Substitutions in a minibinder against ribosome-binding factor A

The target is bacterial ribosome-binding factor A: MSRQDKVAEAIRQEVSIIIHDKLKDPRVGFVTITNVEITHDLRFAKIFFSVLGNEEAYTKTKLALDSSLGFIRKLTAQRLNLRFAPEIAFYEDRSSEYSVRIEEILNQIKEHNEQDEPKKSRRSDKKT

The starting design is a 71-residue minibinder: DKELDDLQDSARGLAMLMRRGAITRFDSRLINNLAMRRARKGFRETSDPEVKRGYRKLFRRLDAIEEKINQ

Folding the sequences together gives this model.
Amino acid sequence: MSRQDKVAEAIRQEVSIIIHDKLKDPRVGFVTITNVEITHDLRFAKIFFSVLGNEEAYTKTKLALDSSLGFIRKLTAQRLNLRFAPEIAFYEDRSSEYSVRIEEILNQIKEHNEQDEPKKSRRSDKKT
Amino acid sequence: DKELDDLQDSARGLAMLMRRGAITRFDSRLINNLAMRRARKGFRETSDPEVKRGYRKLFRRLDAIEEKINQ
Repeated sequence: MSRQDKVAEAIRQEVSIIIHDKLKDPRVGFVTITNVEITHDLRFAKIFFSVLGNEEAYTKTKLALDSSLGFIRKLTAQRLNLRFAPEIAFYEDRSSEYSVRIEEILNQIKEHNEQDEPKKSRRSDKKT
Repeated sequence: DKELDDLQDSARGLAMLMRRGAITRFDSRLINNLAMRRARKGFRETSDPEVKRGYRKLFRRLDAIEEKINQ
């Protein structure tokens, strides 16, 4: 692995930890960091993310991440002992593999509930 | 309670991603830990016994997920 590839993977891991452990913003959904593209001078990083959930979950998560850019940038640089914190930007990753698997999961949950519950009340007992 | 429903859906989704090998153990752990923290907060913030019972069911699911992550 090149130094650039090693730094990109380190950023992916540290940003993932920071998002889940240090951000207190409730708009943050259940996020995976799917890729990091960093320039070879290490000044600029594109950080790609996917979210478990629908369009609203992506929108809320993007807003939370964007509002926390400075915090995430600074803490990432500190944890990786980088001399200069790279500028970072977050991009949604709606790759078909991740999205397809989520759709399959939701369809299987629906089919499983119908098979286990011959009646149509799979989640109504929480409210009524 | 919308938050409880969202957390239960997310926990079921996480479990399915893990079964299919579509998510790493590293990412699964981070998501499950966040889900547990939010579930504990929701449990503390409600006085409705039906909703509290739902959170207890959610705790058992998240514990089972953690056990599988640690296998």

Every structure and outcome here is a computer prediction, and none comes from an assay.

The first variant changes L to K at position 34, in the binder's second helix. Predicted engagement of the target intensifies. Like leucine, lysine lies against target H20 and F30, but it also hydrogen-bonds to the backbone of target V28 and G29. The pose shifts, and binder R38 trades its bond to target V28 for contact with F30. Lysine probably suits this site because its carbon chain preserves packing while its amine reaches backbone oxygens. This variant becomes the running best.

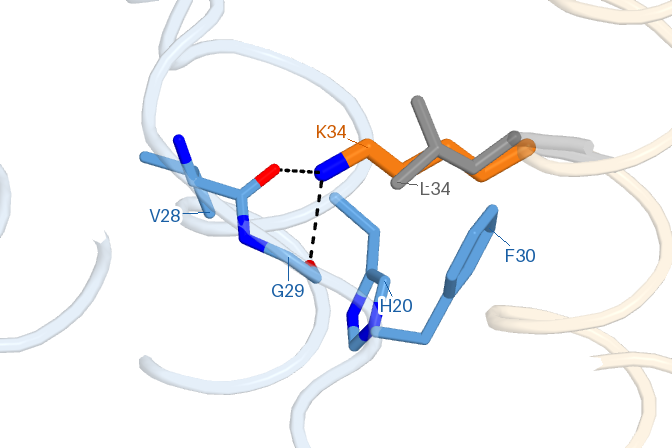
L to K at position 34 beside target H20, V28, G29 and F30, with the old side chain gray, the new one orange and target residues blue. Throughout, dashed lines are the polar contacts of just the one model drawn; the text goes by what most predictions agree on, which may be fewer bonds.

The next variant combines M to A at position 16, F to L at 26 and A to I at 35. It is predicted to bind far more loosely than the running best. Beforehand, binder M16 in the first helix touches target E103 and E104, while in the second helix F26 meets target Q13 and I17, and A35 meets target F30. The variant cannot be placed reliably, so lost packing and crowding both remain possible causes.

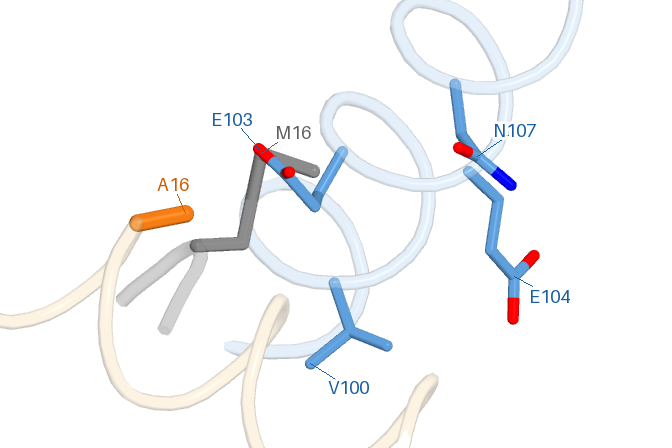
M to A at position 16, with target V100, E103, E104 and N107.

Another variant changes L to Y at position 30, K to F at 34 and R to S at 37. Against the running best, it loses heavily on predicted affinity. No dependable pose emerges, but the old contacts suggest what is at stake. Binder L30 rests on target S16, I17 and H20, and binder R37 bonds to target H20 and D21. Phenylalanine also cannot make the hydrogen bonds of binder K34.

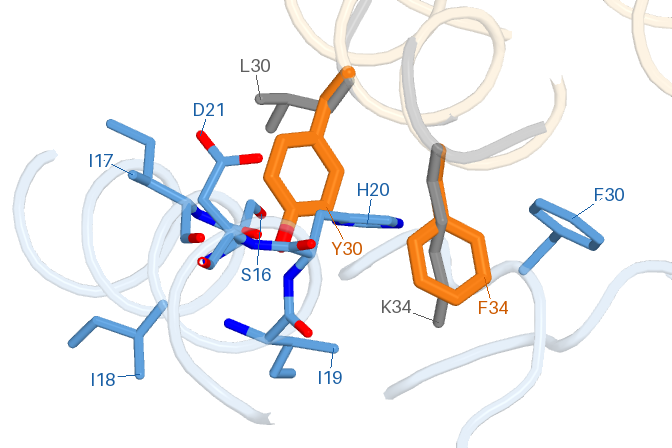
L to Y at position 30 and K to F at 34, laid onto the earlier pose, with target S16 through D21 and F30.

With R to E at position 37 alone, modelled binding trails that of the running best. Arginine forms a salt bridge with target D21 and a hydrogen bond to the backbone of target H20, whereas glutamate makes no lasting contact. Bringing a negative charge near that aspartate plausibly turns attraction into repulsion.

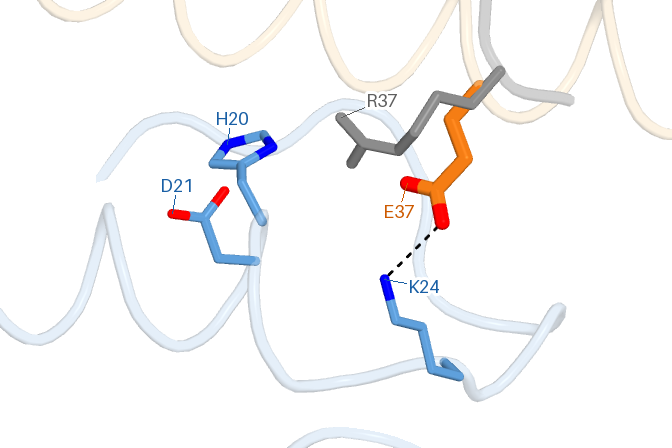
R to E at position 37, with target H20, D21 and K24.

In the first helix, a variant changes S to T at position 10, G to S at 13 and M to A at 16. Computed engagement strengthens. Threonine keeps the contact with target F30, position 13 still only grazes target L52, and alanine gives up methionine's contacts with target E103 and E104. These contacts do not explain the gain, although replacing a flexible glycine may steady the helix. All three substitutions carry forward.

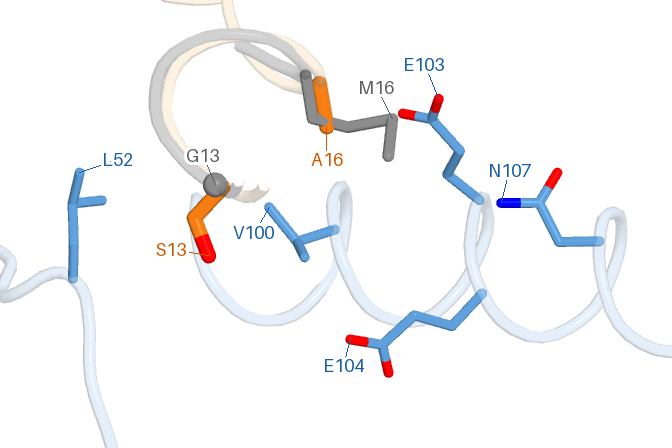
M to A at position 16 and G to S at 13, with target L52, V100, E103, E104 and N107.

Changing L to W at position 7 is expected to make a much looser binder than the running best. Leucine, early in the first helix, sits against target F30, and with tryptophan the complex has no trustworthy arrangement. The large double ring may not fit among the binder side chains already gathered around that phenylalanine.

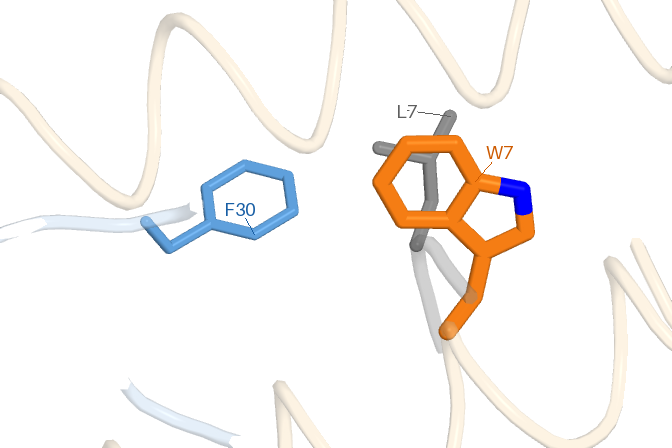
L to W at position 7, with target F30.

The variant with T to F at position 10 loses to the running best on predicted affinity. Phenylalanine keeps target F30 and reaches target L52, but the pose shifts. Binder I31 leaves target L52, and binder R37 loses its salt bridge to target D21. A larger residue can apparently add a local contact while disturbing others.

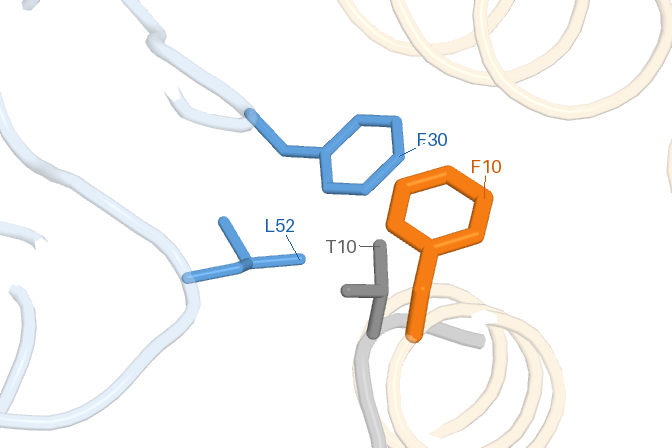
T to F at position 10, with target F30 and L52.

Where the loop enters the second helix, a variant changes T to S at position 24, R to K at 25 and F to L at 26. The modelled binder becomes stickier toward the target. Positions 24 and 25 make no stable contact before or after. Leucine keeps target Q13 and I17 but releases S16. Next door, binder D27 exchanges a salt bridge with target R12 for hydrogen bonds to target S16 and T32, and binder L17 regains target L52. These gains may outweigh the contacts that binder K34 and R37 lose with target H20.

All three substitutions join the running best. Since it now holds both A16 and L26, suspicion for their earlier setback falls on the accompanying isoleucine at 35, though the surrounding sequence differs.

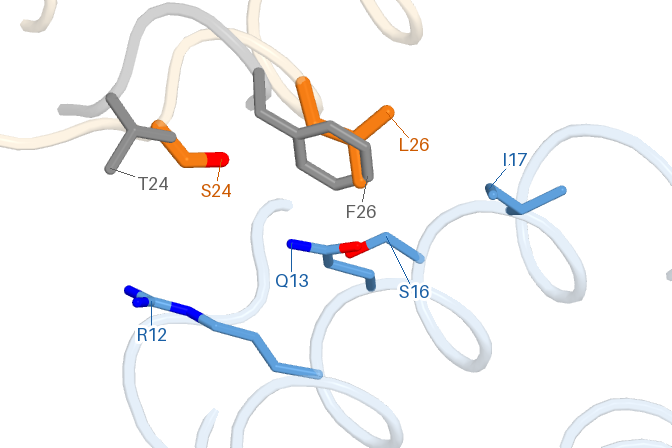
F to L at position 26 and T to S at 24, with target R12, Q13, S16 and I17.

With T to G at position 10, L to M at 17 and L to W at 30, predicted binding falls far behind the running best. Glycine loses target F30 and only brushes L52, while methionine keeps the contact with target L52. Tryptophan holds target H20 but loses S16 and I17, and binder L26 comes away from target Q13 and I17. The bulky ring may pry the facing helices apart, though its effect is not isolated.

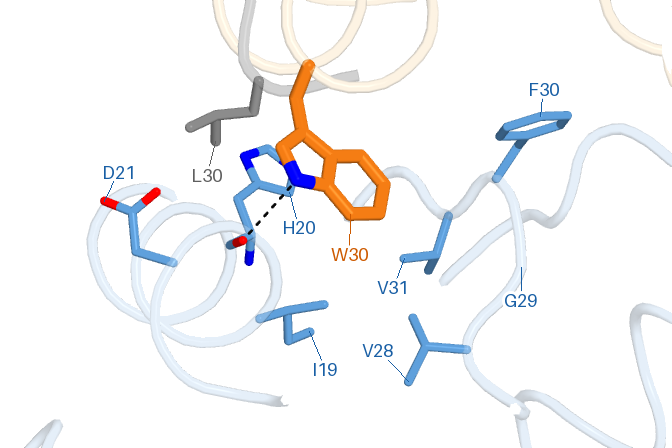
L to W at position 30, with target I19 through D21 and V28 through V31.

After T to N at position 10, computed engagement wanes. In the running best, threonine touches both target F30 and L52. Asparagine keeps only F30, and binder L17 also loses target L52. Given the phenylalanine result, this site seems to prefer a compact side chain with some nonpolar surface.

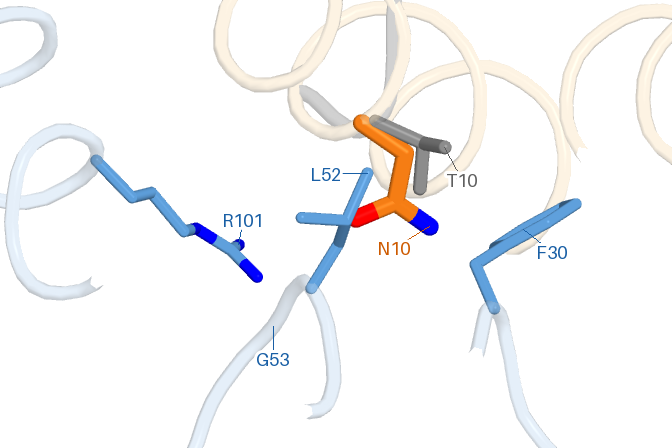
T to N at position 10, with the old binder laid onto the new pose beside target F30, L52, G53 and R101.

A further variant changes L to P at position 14, L to A at 17 and I to V at 31. It is predicted to be a far looser binder. Binder L14 scarcely reaches target L52, but binder L17 rests on it, and binder I31 spans target F30, V31 and L52. The variant yields no reliable pose. Proline may break the first helix, while the shorter side chains may thin the hydrophobic packing.

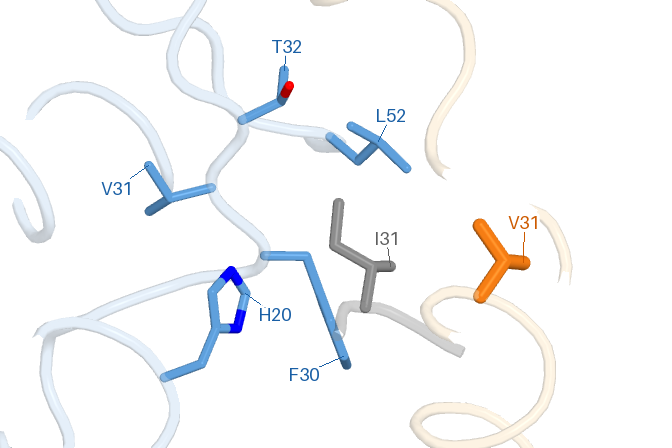
I to V at position 31, laid onto the earlier pose, with target H20, F30, V31, T32 and L52.

The variant with S to N at position 13 roughly ties the running best on predicted affinity. Both side chains lie against target L52, and no other contact changes, suggesting that the amide fits but adds little. Serine stays.

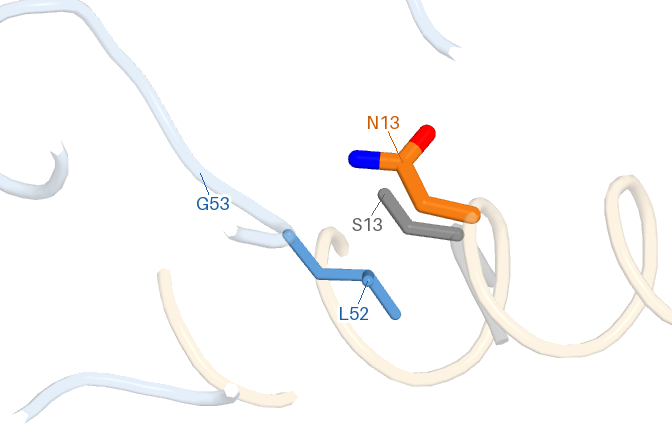
S to N at position 13, with target L52 and G53.

Together, S to V at position 13, L to H at 30 and R to Y at 38 leave the modelled binder much less sticky. In the running best, binder S13 touches target L52, binder L30 covers target S16, I17 and H20, and binder R38 leans on target F30. The new pose is uncertain. Polar histidine may be a poor replacement for leucine, but either other substitution could contribute.

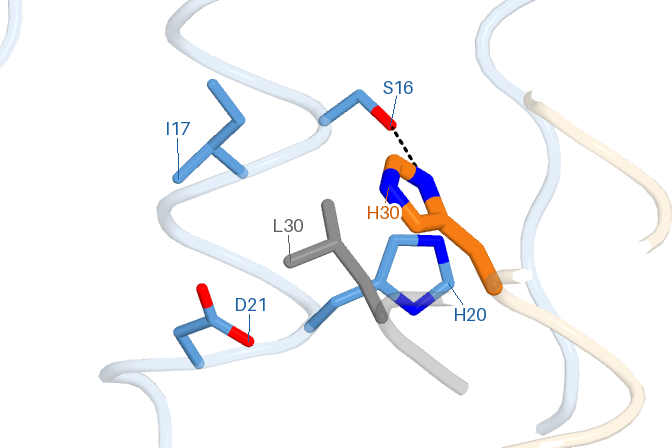
L to H at position 30, with target S16, I17, H20 and D21.

With S to A at position 13, L to Q at 26 and L to K at 30, expected binding lags far behind the running best. No convincing complex forms. Both leucines previously touch target I17, so polar replacements probably strip it of hydrophobic partners. The effect of alanine near target L52 cannot be separated out.

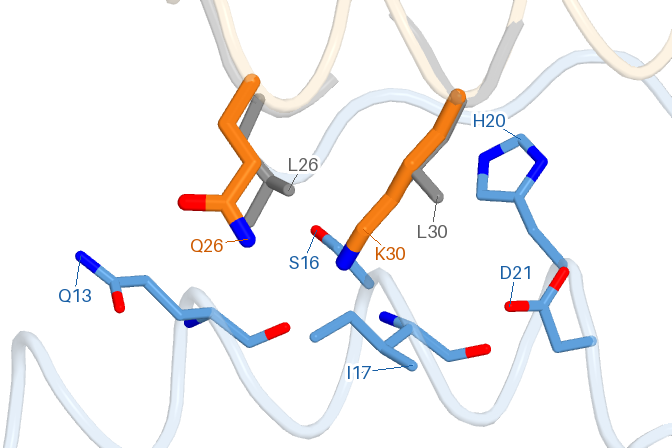
L to K at position 30 and L to Q at 26, laid onto the earlier pose, with target Q13, S16, I17, H20 and D21.

Another variant combines L to A at position 14, I to M at 31 and K to A at 34. Predicted engagement drops sharply. Its placement is unresolved, but alanine cannot reproduce lysine's bonds to target V28 and G29, and flexible methionine may fit target F30, V31 and L52 less snugly than isoleucine. Binder L14 has little target contact to lose.

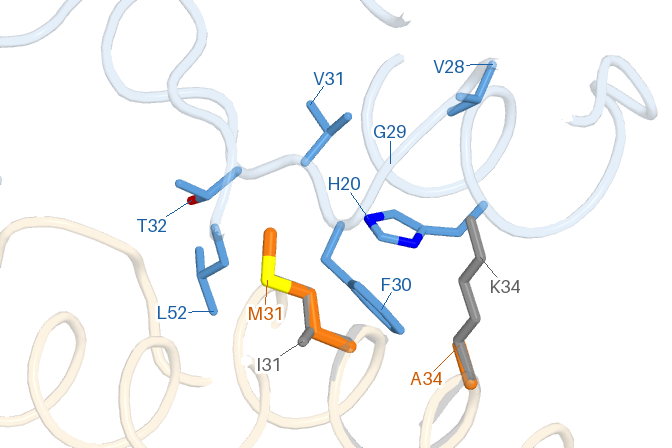
I to M at position 31 and K to A at 34, laid onto the earlier pose, with target H20, V28 through T32 and L52.

Changing R to F at position 20, D to Y at 27 and A to N at 35 is expected to loosen binding greatly. The variant has no dependable pose. Phenylalanine cannot keep the salt bridge from binder R20 to target E103, tyrosine is unlikely to match the bonds from binder D27 to target S16, T32 and the I33 backbone, and asparagine brings a polar group toward target F30. Any of these could be responsible.

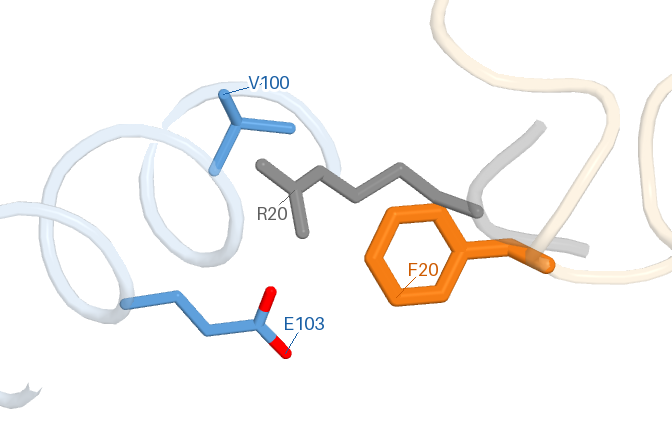
R to F at position 20, laid onto the earlier pose, with target V100 and E103.

The best design overall carries T10, S13, A16, S24, K25, L26 and K34, and has a confidently modelled interface with far better predicted binding than the start: DKELDDLQDTARSLAALMRRGAISKLDSRLINNKAMRRARKGFRETSDPEVKRGYRKLFRRLDAIEEKINQ

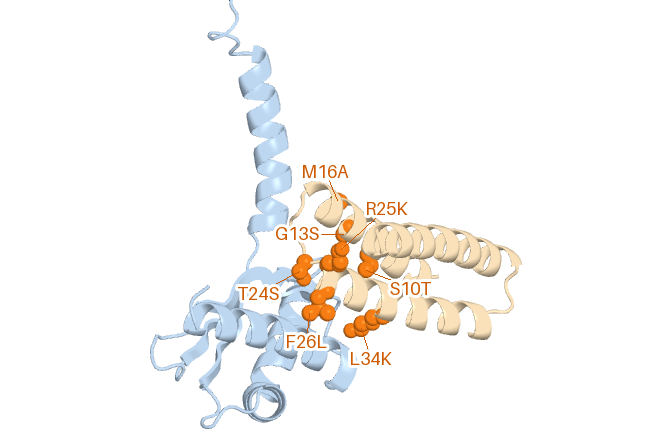
The final complex, with the target pale blue, the binder pale orange and side chains that differ from the start as orange spheres.

For this target, the predictions favor close packing around its loop residues F30 and L52. Binder L7, L17 and I31 supply aliphatic side chains, T10, S13 and A35 fit in as small ones, and R38 adds contact with target F30. They also favor leucines at binder positions 26 and 30, against the target helix around I17. Among polar residues, lysine at binder position 34 has the clearest support, bonding to the backbone of target V28 and G29. Binder D27 supplies further hydrogen bonds and R20 pairs with target E103, though neither is tested alone.

The predictions disfavor large aromatics at binder positions 7 and 10, asparagine at 10 and glutamate at 37. Less certainly, because the evidence comes from combined substitutions, they argue against aromatic or charged residues at 30, larger side chains at 35, losing the lysine at 34 and proline within the first helix.